# Mutating a minibinder against a freshwater metagenome protein

The target is an unannotated protein from a freshwater metagenome, or possibly one domain of it.

Target sequence: MSTVATLVVGQDGSATKNASSANITSKADRTIFLDRRRAVDVIIIGGNTARNEPYKRTPAPLIVCSRGTTNPVAENPIAQLWNCSPSEAVDKARKLFGERILIEGGPKMITDLVNSGKIDQLELSLTQVTGGENIIDWRLLLTKFKNVEMKQIDDTYFYSAVN

Starting binder: NEEEEEEREDLLYTLNRLLKFAKRRLGGSSKAVKILEALIEAVKNKDEAEVKKLFGEFNKEMVKEAMKDDSFIR

Predicted complex (target, then binder):
Amino acid sequence: MSTVATLVVGQDGSATKNASSANITSKADRTIFLDRRRAVDVIIIGGNTARNEPYKRTPAPLIVCSRGTTNPVAENPIAQLWNCSPSEAVDKARKLFGERILIEGGPKMITDLVNSGKIDQLELSLTQVTGGENIIDWRLLLTKFKNVEMKQIDDTYFYSAVN
Amino acid sequence: NEEEEEEREDLLYTLNRLLKFAKRRLGGSSKAVKILEALIEAVKNKDEAEVKKLFGEFNKEMVKEAMKDDSFIR
């Protein structure tokens, strides 16, 4: 049914700070992030995200999409390593886990999936943080979608982009 | 404690959702469904060793399903 990607960036486009999105996010973003995870059938991330972000527990099955041979989050009992492309992972996950797919991968994975037409909705959070790494042109990313709505909660801007 | 009970409740919720979906897509006799049924019982019984073993089996089975012949896991 729907494949939703989520991404948080700081005011300067930083996707990480000190190698983690934990230093980019806000309280409002974290609350919505947790609620969204409970509404999906499966979560997909890449190997770098699995190594650098806290995925040892998830409320839904976790697919680590990587060409490696070791599951970097083996302590998460419902995590699996799939040796396939992100696009293949989306299609296979829909068949095995359900239609509500959440992409929490890094900006490159999300950008690639957007460009290959695999993302139905992008939920992008913009926080006030600056001075991080992995700067992305989030405004350009939003232009890939037909309709974009924005709302603000506390210090965080939430963009919901849909086709 | 409260955190452990909440985590167990979340896990049971997830496993029951997976079971329902797996019955529909893979069939009630499939290996994945049988493992999920045993997993749900092991979680309810707080049998940590059995839960760990069964997740290993479940994950192997789902990886096998995902990696079936490239023409067709769909």

All structures here are computed models of the target–binder complex, and all outcomes are predictions rather than measurements.

## Step 1: R17Y, F21L and R25K

Problem: How do these three mutations in the binder's helix 1 affect the starting design?

Solution: Together they are predicted to be strongly deleterious. In the parent sequence, R17 forms a salt bridge with target D41 and a hydrogen bond to the V40 backbone, F21 rests against target K95 through G98, and R25 lies near the like-charged target K95. The variant cannot be placed reliably. Losing a charge pair and an aromatic ring may both matter, but their effects are inseparable here.

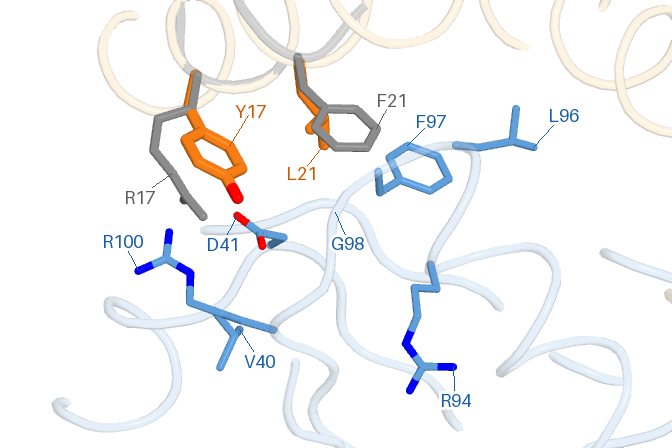
F21L and R17Y, laid onto the parent's pose near target V40, D41, L96 and F97, with old side chains gray, new ones orange and target residues blue. In every panel, a dashed line is a polar contact in that particular model; some don't hold up in repeat predictions, and the text doesn't count them.

## Step 2: L18M

Problem: What does methionine do in place of this helix 1 leucine?

Solution: The binder is more likely to bind, by the model. L18 touches target P61 and F97, while M18 keeps only P61, so the contacts do not explain the gain. Flexible methionine may simply fit more comfortably. L18M joins the parent sequence.

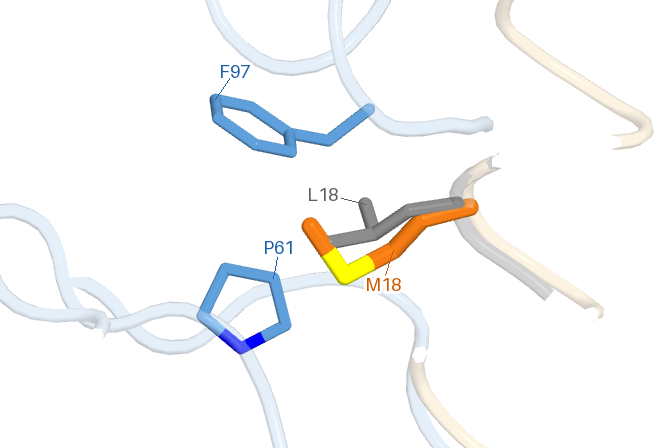
L18M beside target P61 and F97.

## Step 3: M18Q

Problem: How does glutamine compare at the same position?

Solution: By the model, binding becomes far less likely. Q18 keeps target P61, reaches F97 and hydrogen-bonds to the D41 backbone, while binder T14 gains target A60. These additions probably cannot repay the cost of burying a polar amide where leucine and methionine both fit. M18 stays.

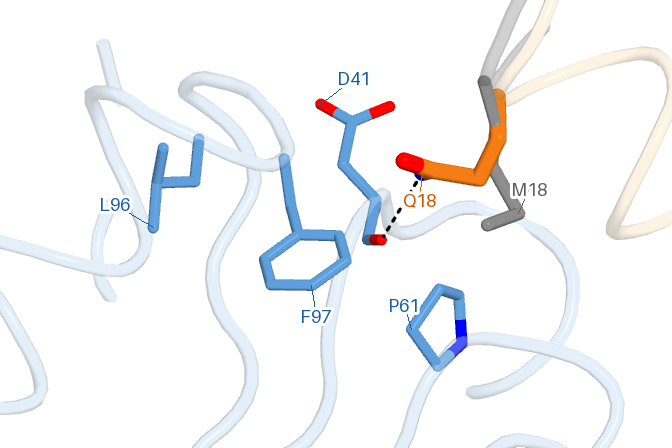
M18Q with target D41, P61, L96 and F97.

## Step 4: V63I

Problem: What follows from adding one carbon to this helix 3 side chain?

Solution: The mutation is predicted to be neutral. V63 sits against target Q80, whereas I63 only grazes Q80, L81 and W82. Binder D70 gains a salt bridge with target K92, to no evident advantage. The parent sequence is unchanged.

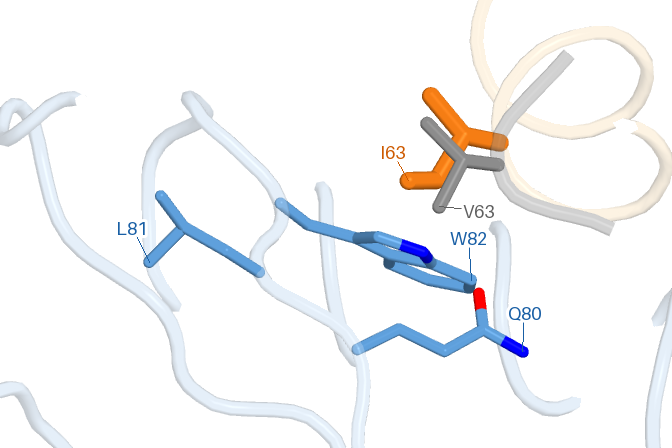
V63I near target Q80, L81 and W82.

## Step 5: E7K, F21L and E65D

Problem: How does the binder fare with two mutations in helix 1 and one in helix 3?

Solution: It is much less likely to bind, by the model, which finds no dependable arrangement for the complex. E7K removes the acid that pairs with target R57, F21L removes the ring against target K95 through G98, and E65D shortens a side chain touching target L96. Sharing F21L with step 1 casts suspicion on that mutation without proving it responsible. All three are discarded.

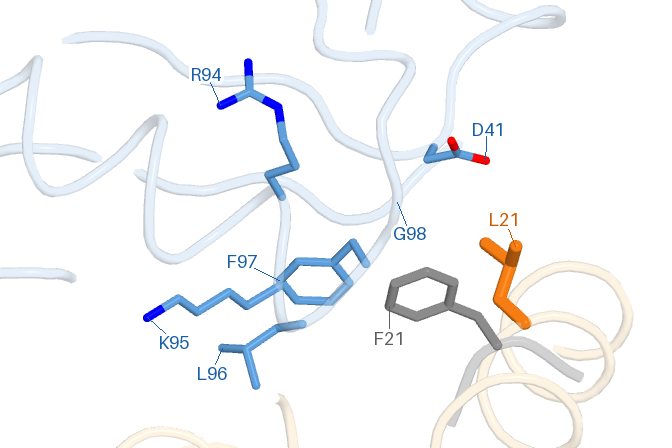
F21L beside target K95, L96, F97 and G98.

## Step 6: F58W

Problem: What is the effect of a larger aromatic ring here in helix 3?

Solution: The predicted effect is deleterious. F58 only brushes target Q80 and F97. W58 settles against F97, but binder R17 loses its salt bridge with target D41, suggesting that the extra bulk shifts the interface. F58 stays.

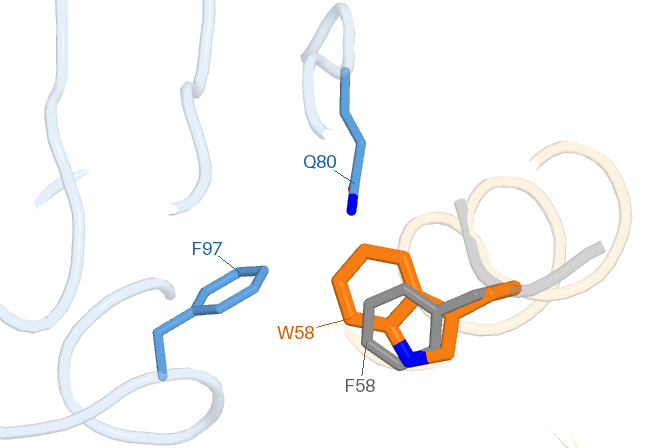
F58W near target Q80 and F97.

## Step 7: T14I, S29G and V63I

Problem: What happens when helix 1, a loop and helix 3 change together?

Solution: The combination is predicted to be beneficial. T14 hydrogen-bonds to the backbone of target P59, whereas I14 makes nonpolar contact with P59 and I78. Neither residue at loop position 29 holds a steady target contact. I63 again trades firm contact with target Q80 for light ones, and binder N59 loses a hydrogen bond to Q80. The hydrophobic fit of I14 is a plausible cause, especially as V63I alone makes no predicted difference, but it is not isolated. All three enter the parent sequence.

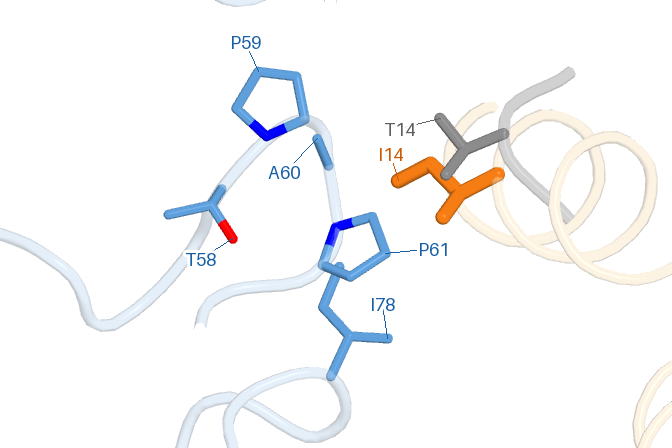
T14I among target P59, A60, P61 and I78.

## Step 8: F21H

Problem: How does histidine compare with this helix 1 phenylalanine?

Solution: It leaves the design less likely to bind, by the model. H21 retains target F97 and G98 but gives up K95 and L96, and binder M67 loses target C84. The smaller, more polar ring seems to cover this patch less well. F21 is kept.

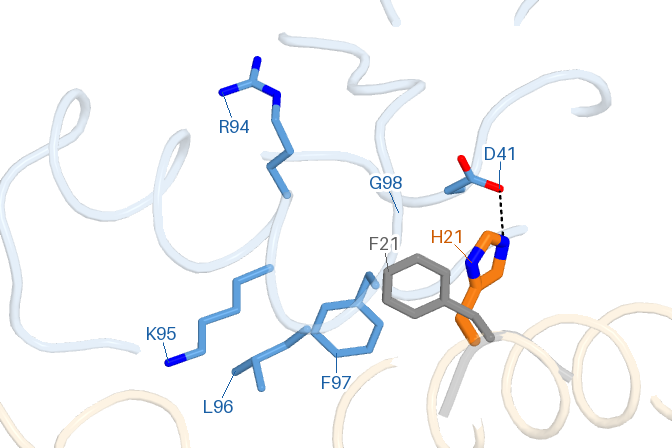
F21H with target K95, L96, F97 and G98.

## Step 9: F55A

Problem: What comes of trimming this helix 3 ring to a methyl group?

Solution: The model rates binding as more likely. F55 touches target P77 and I78, and A55 only P77. However, binder L11 now reaches both, and I14 gains target A60. Removing the ring may let helix 1 sit closer, outweighing the loss of binder R17's hydrogen bond to target V40 and binder M67's contact with target W82. F55A is carried forward.

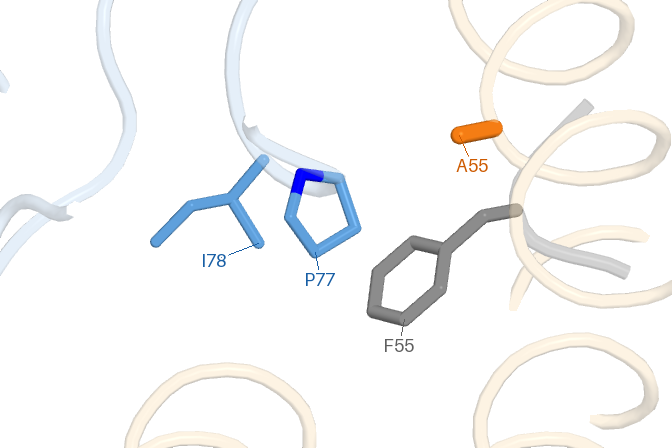
F55A beside target P77 and I78.

## Step 10: I73L

Problem: What does swapping isomers in the binder's C-terminal loop do?

Solution: The predicted chance of binding is about the same. I73 has no lasting target contact in the parent, and L73 merely skims target C84 and E88, so the position appears peripheral. I73 remains.

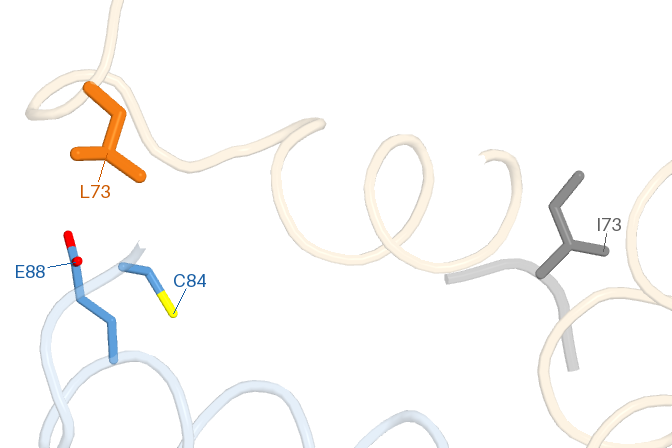
I73L near target C84 and E88, with the old binder laid onto the new pose.

## Step 11: F58W

Problem: How does this mutation behave in the current parent sequence?

Solution: Again it is predicted to be deleterious. Either ring only grazes target Q80, but binder N59 switches its hydrogen bond from the target's L81 backbone to that of A79, and binder M62 loses Q80. Tryptophan seems to displace its neighbors, and it is dropped.

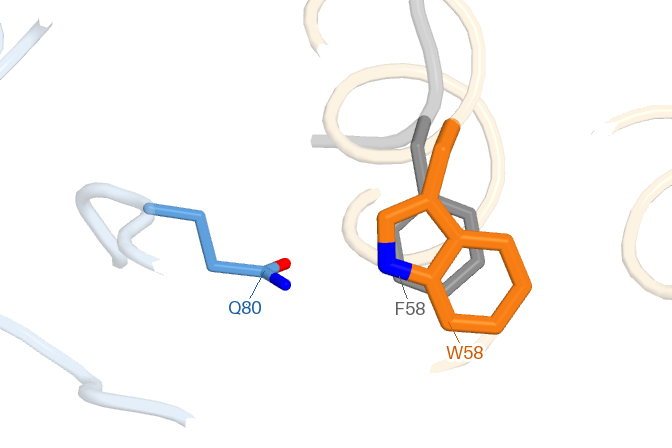
F58W beside target Q80.

## Step 12: E7R

Problem: What results from reversing this charge in helix 1?

Solution: The reversal is neutral in the prediction. R7 still lies against target R57, although a salt bridge gives way to neighboring like charges. The pairing therefore appears dispensable, perhaps because water screens it. The parent keeps E7.

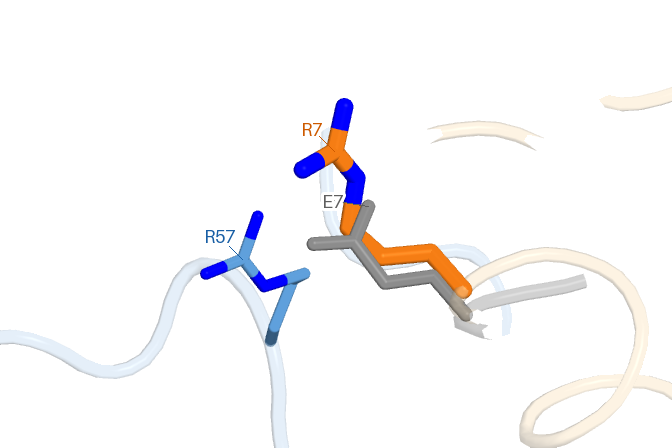
E7R next to target R57.

## Step 13: M62K

Problem: How does lysine serve in place of this helix 3 methionine?

Solution: Predicted binding becomes far less likely. M62 nestles against target Q80, L96 and F97, while the lysine variant has no trustworthy placement. Burying a charge in this largely nonpolar site is probably too costly. M62 is retained.

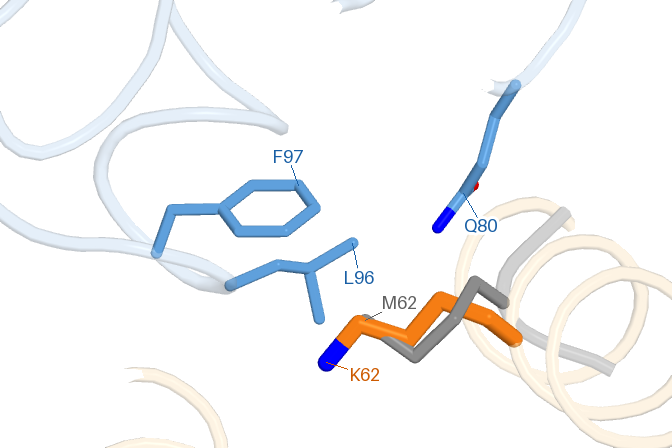
M62K with target Q80, L96 and F97.

## Step 14: F58K

Problem: What about lysine one helical turn earlier?

Solution: This mutation is predicted to be strongly deleterious. F58 makes only glancing contact with target Q80, yet with K58 the model cannot settle on a binding arrangement. Target contacts do not explain this. Given the tryptophan results, phenylalanine may have the right size and hydrophobicity to support the binder's own helices. It stays.

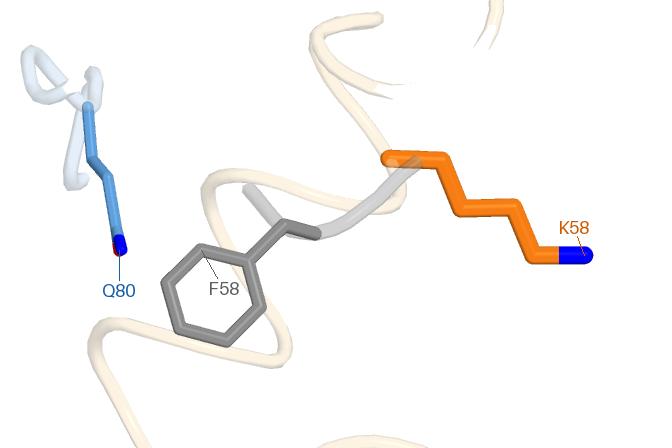
F58K near target Q80, with the variant laid onto the parent's pose.

## Step 15: V51F

Problem: How does an aromatic ring compare with this helix 3 valine?

Solution: The variant is much less likely to bind, by the model. Both residues touch target P77, but binder L11, L15 and M18 all lose target I78, even as binder R17 regains its hydrogen bond to target V40. The ring may wedge helix 1 away. V51 is kept.

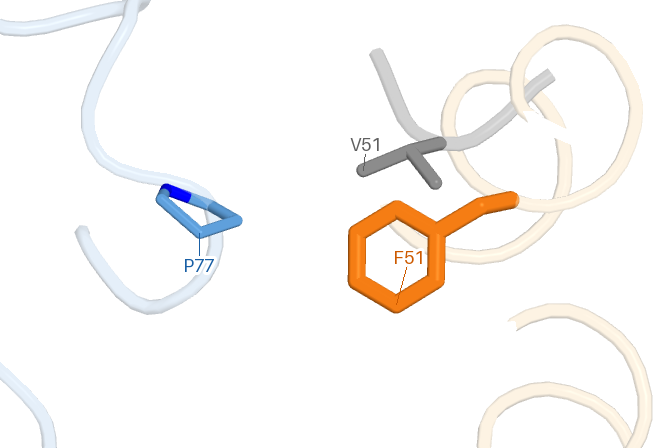
V51F beside target P77.

## Step 16: L15F

Problem: What does phenylalanine do at this helix 1 position?

Solution: The prediction is strongly deleterious. F15 keeps leucine's contact with target I78, but binder L11 and M18 lose theirs. The salt bridge to target R57 passes from binder E7 to D10, while binder M18 gains target F97 and binder N59 bonds to the target's A79 backbone. These shifts suggest crowding around I78. L15 stays.

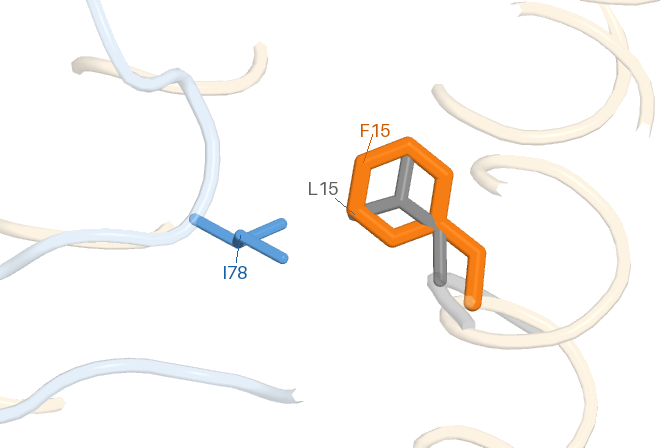
L15F beside target I78.

## The resulting design

The best design comes from step 9 and carries T14I, L18M, S29G, F55A and V63I. By the model, it is far more likely to bind than the starting design, and its interface is confidently predicted.

Final binder: NEEEEEEREDLLYILNRMLKFAKRRLGGGSKAVKILEALIEAVKNKDEAEVKKLAGEFNKEMIKEAMKDDSFIR

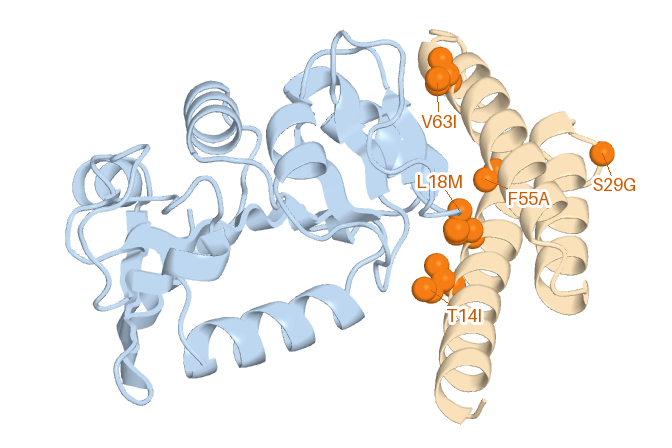
The final complex, with the target pale blue, the binder pale orange and side chains that differ from the start shown as orange spheres.

## What this target wants

The predictions favor flexible or aliphatic nonpolar side chains around target P59–P61, P77 and I78, supplied by binder L11, I14, L15 and M18, with small residues at 51 and 55. At target L96 and F97, they favor binder F21 and M62, with F58 nearby. Binder R17 pairs with target D41 and binder N59 bonds to the target's L81 backbone, though neither is mutated alone. Binder positions 7, 63 and 73 tolerate the substitutions tried.

The predictions disfavor phenylalanine at binder positions 15, 51 and 55, tryptophan at 58, and polar or charged residues at 18, 21, 58 and 62. A side chain's added contacts matter less in these models than how well its neighbors still fit.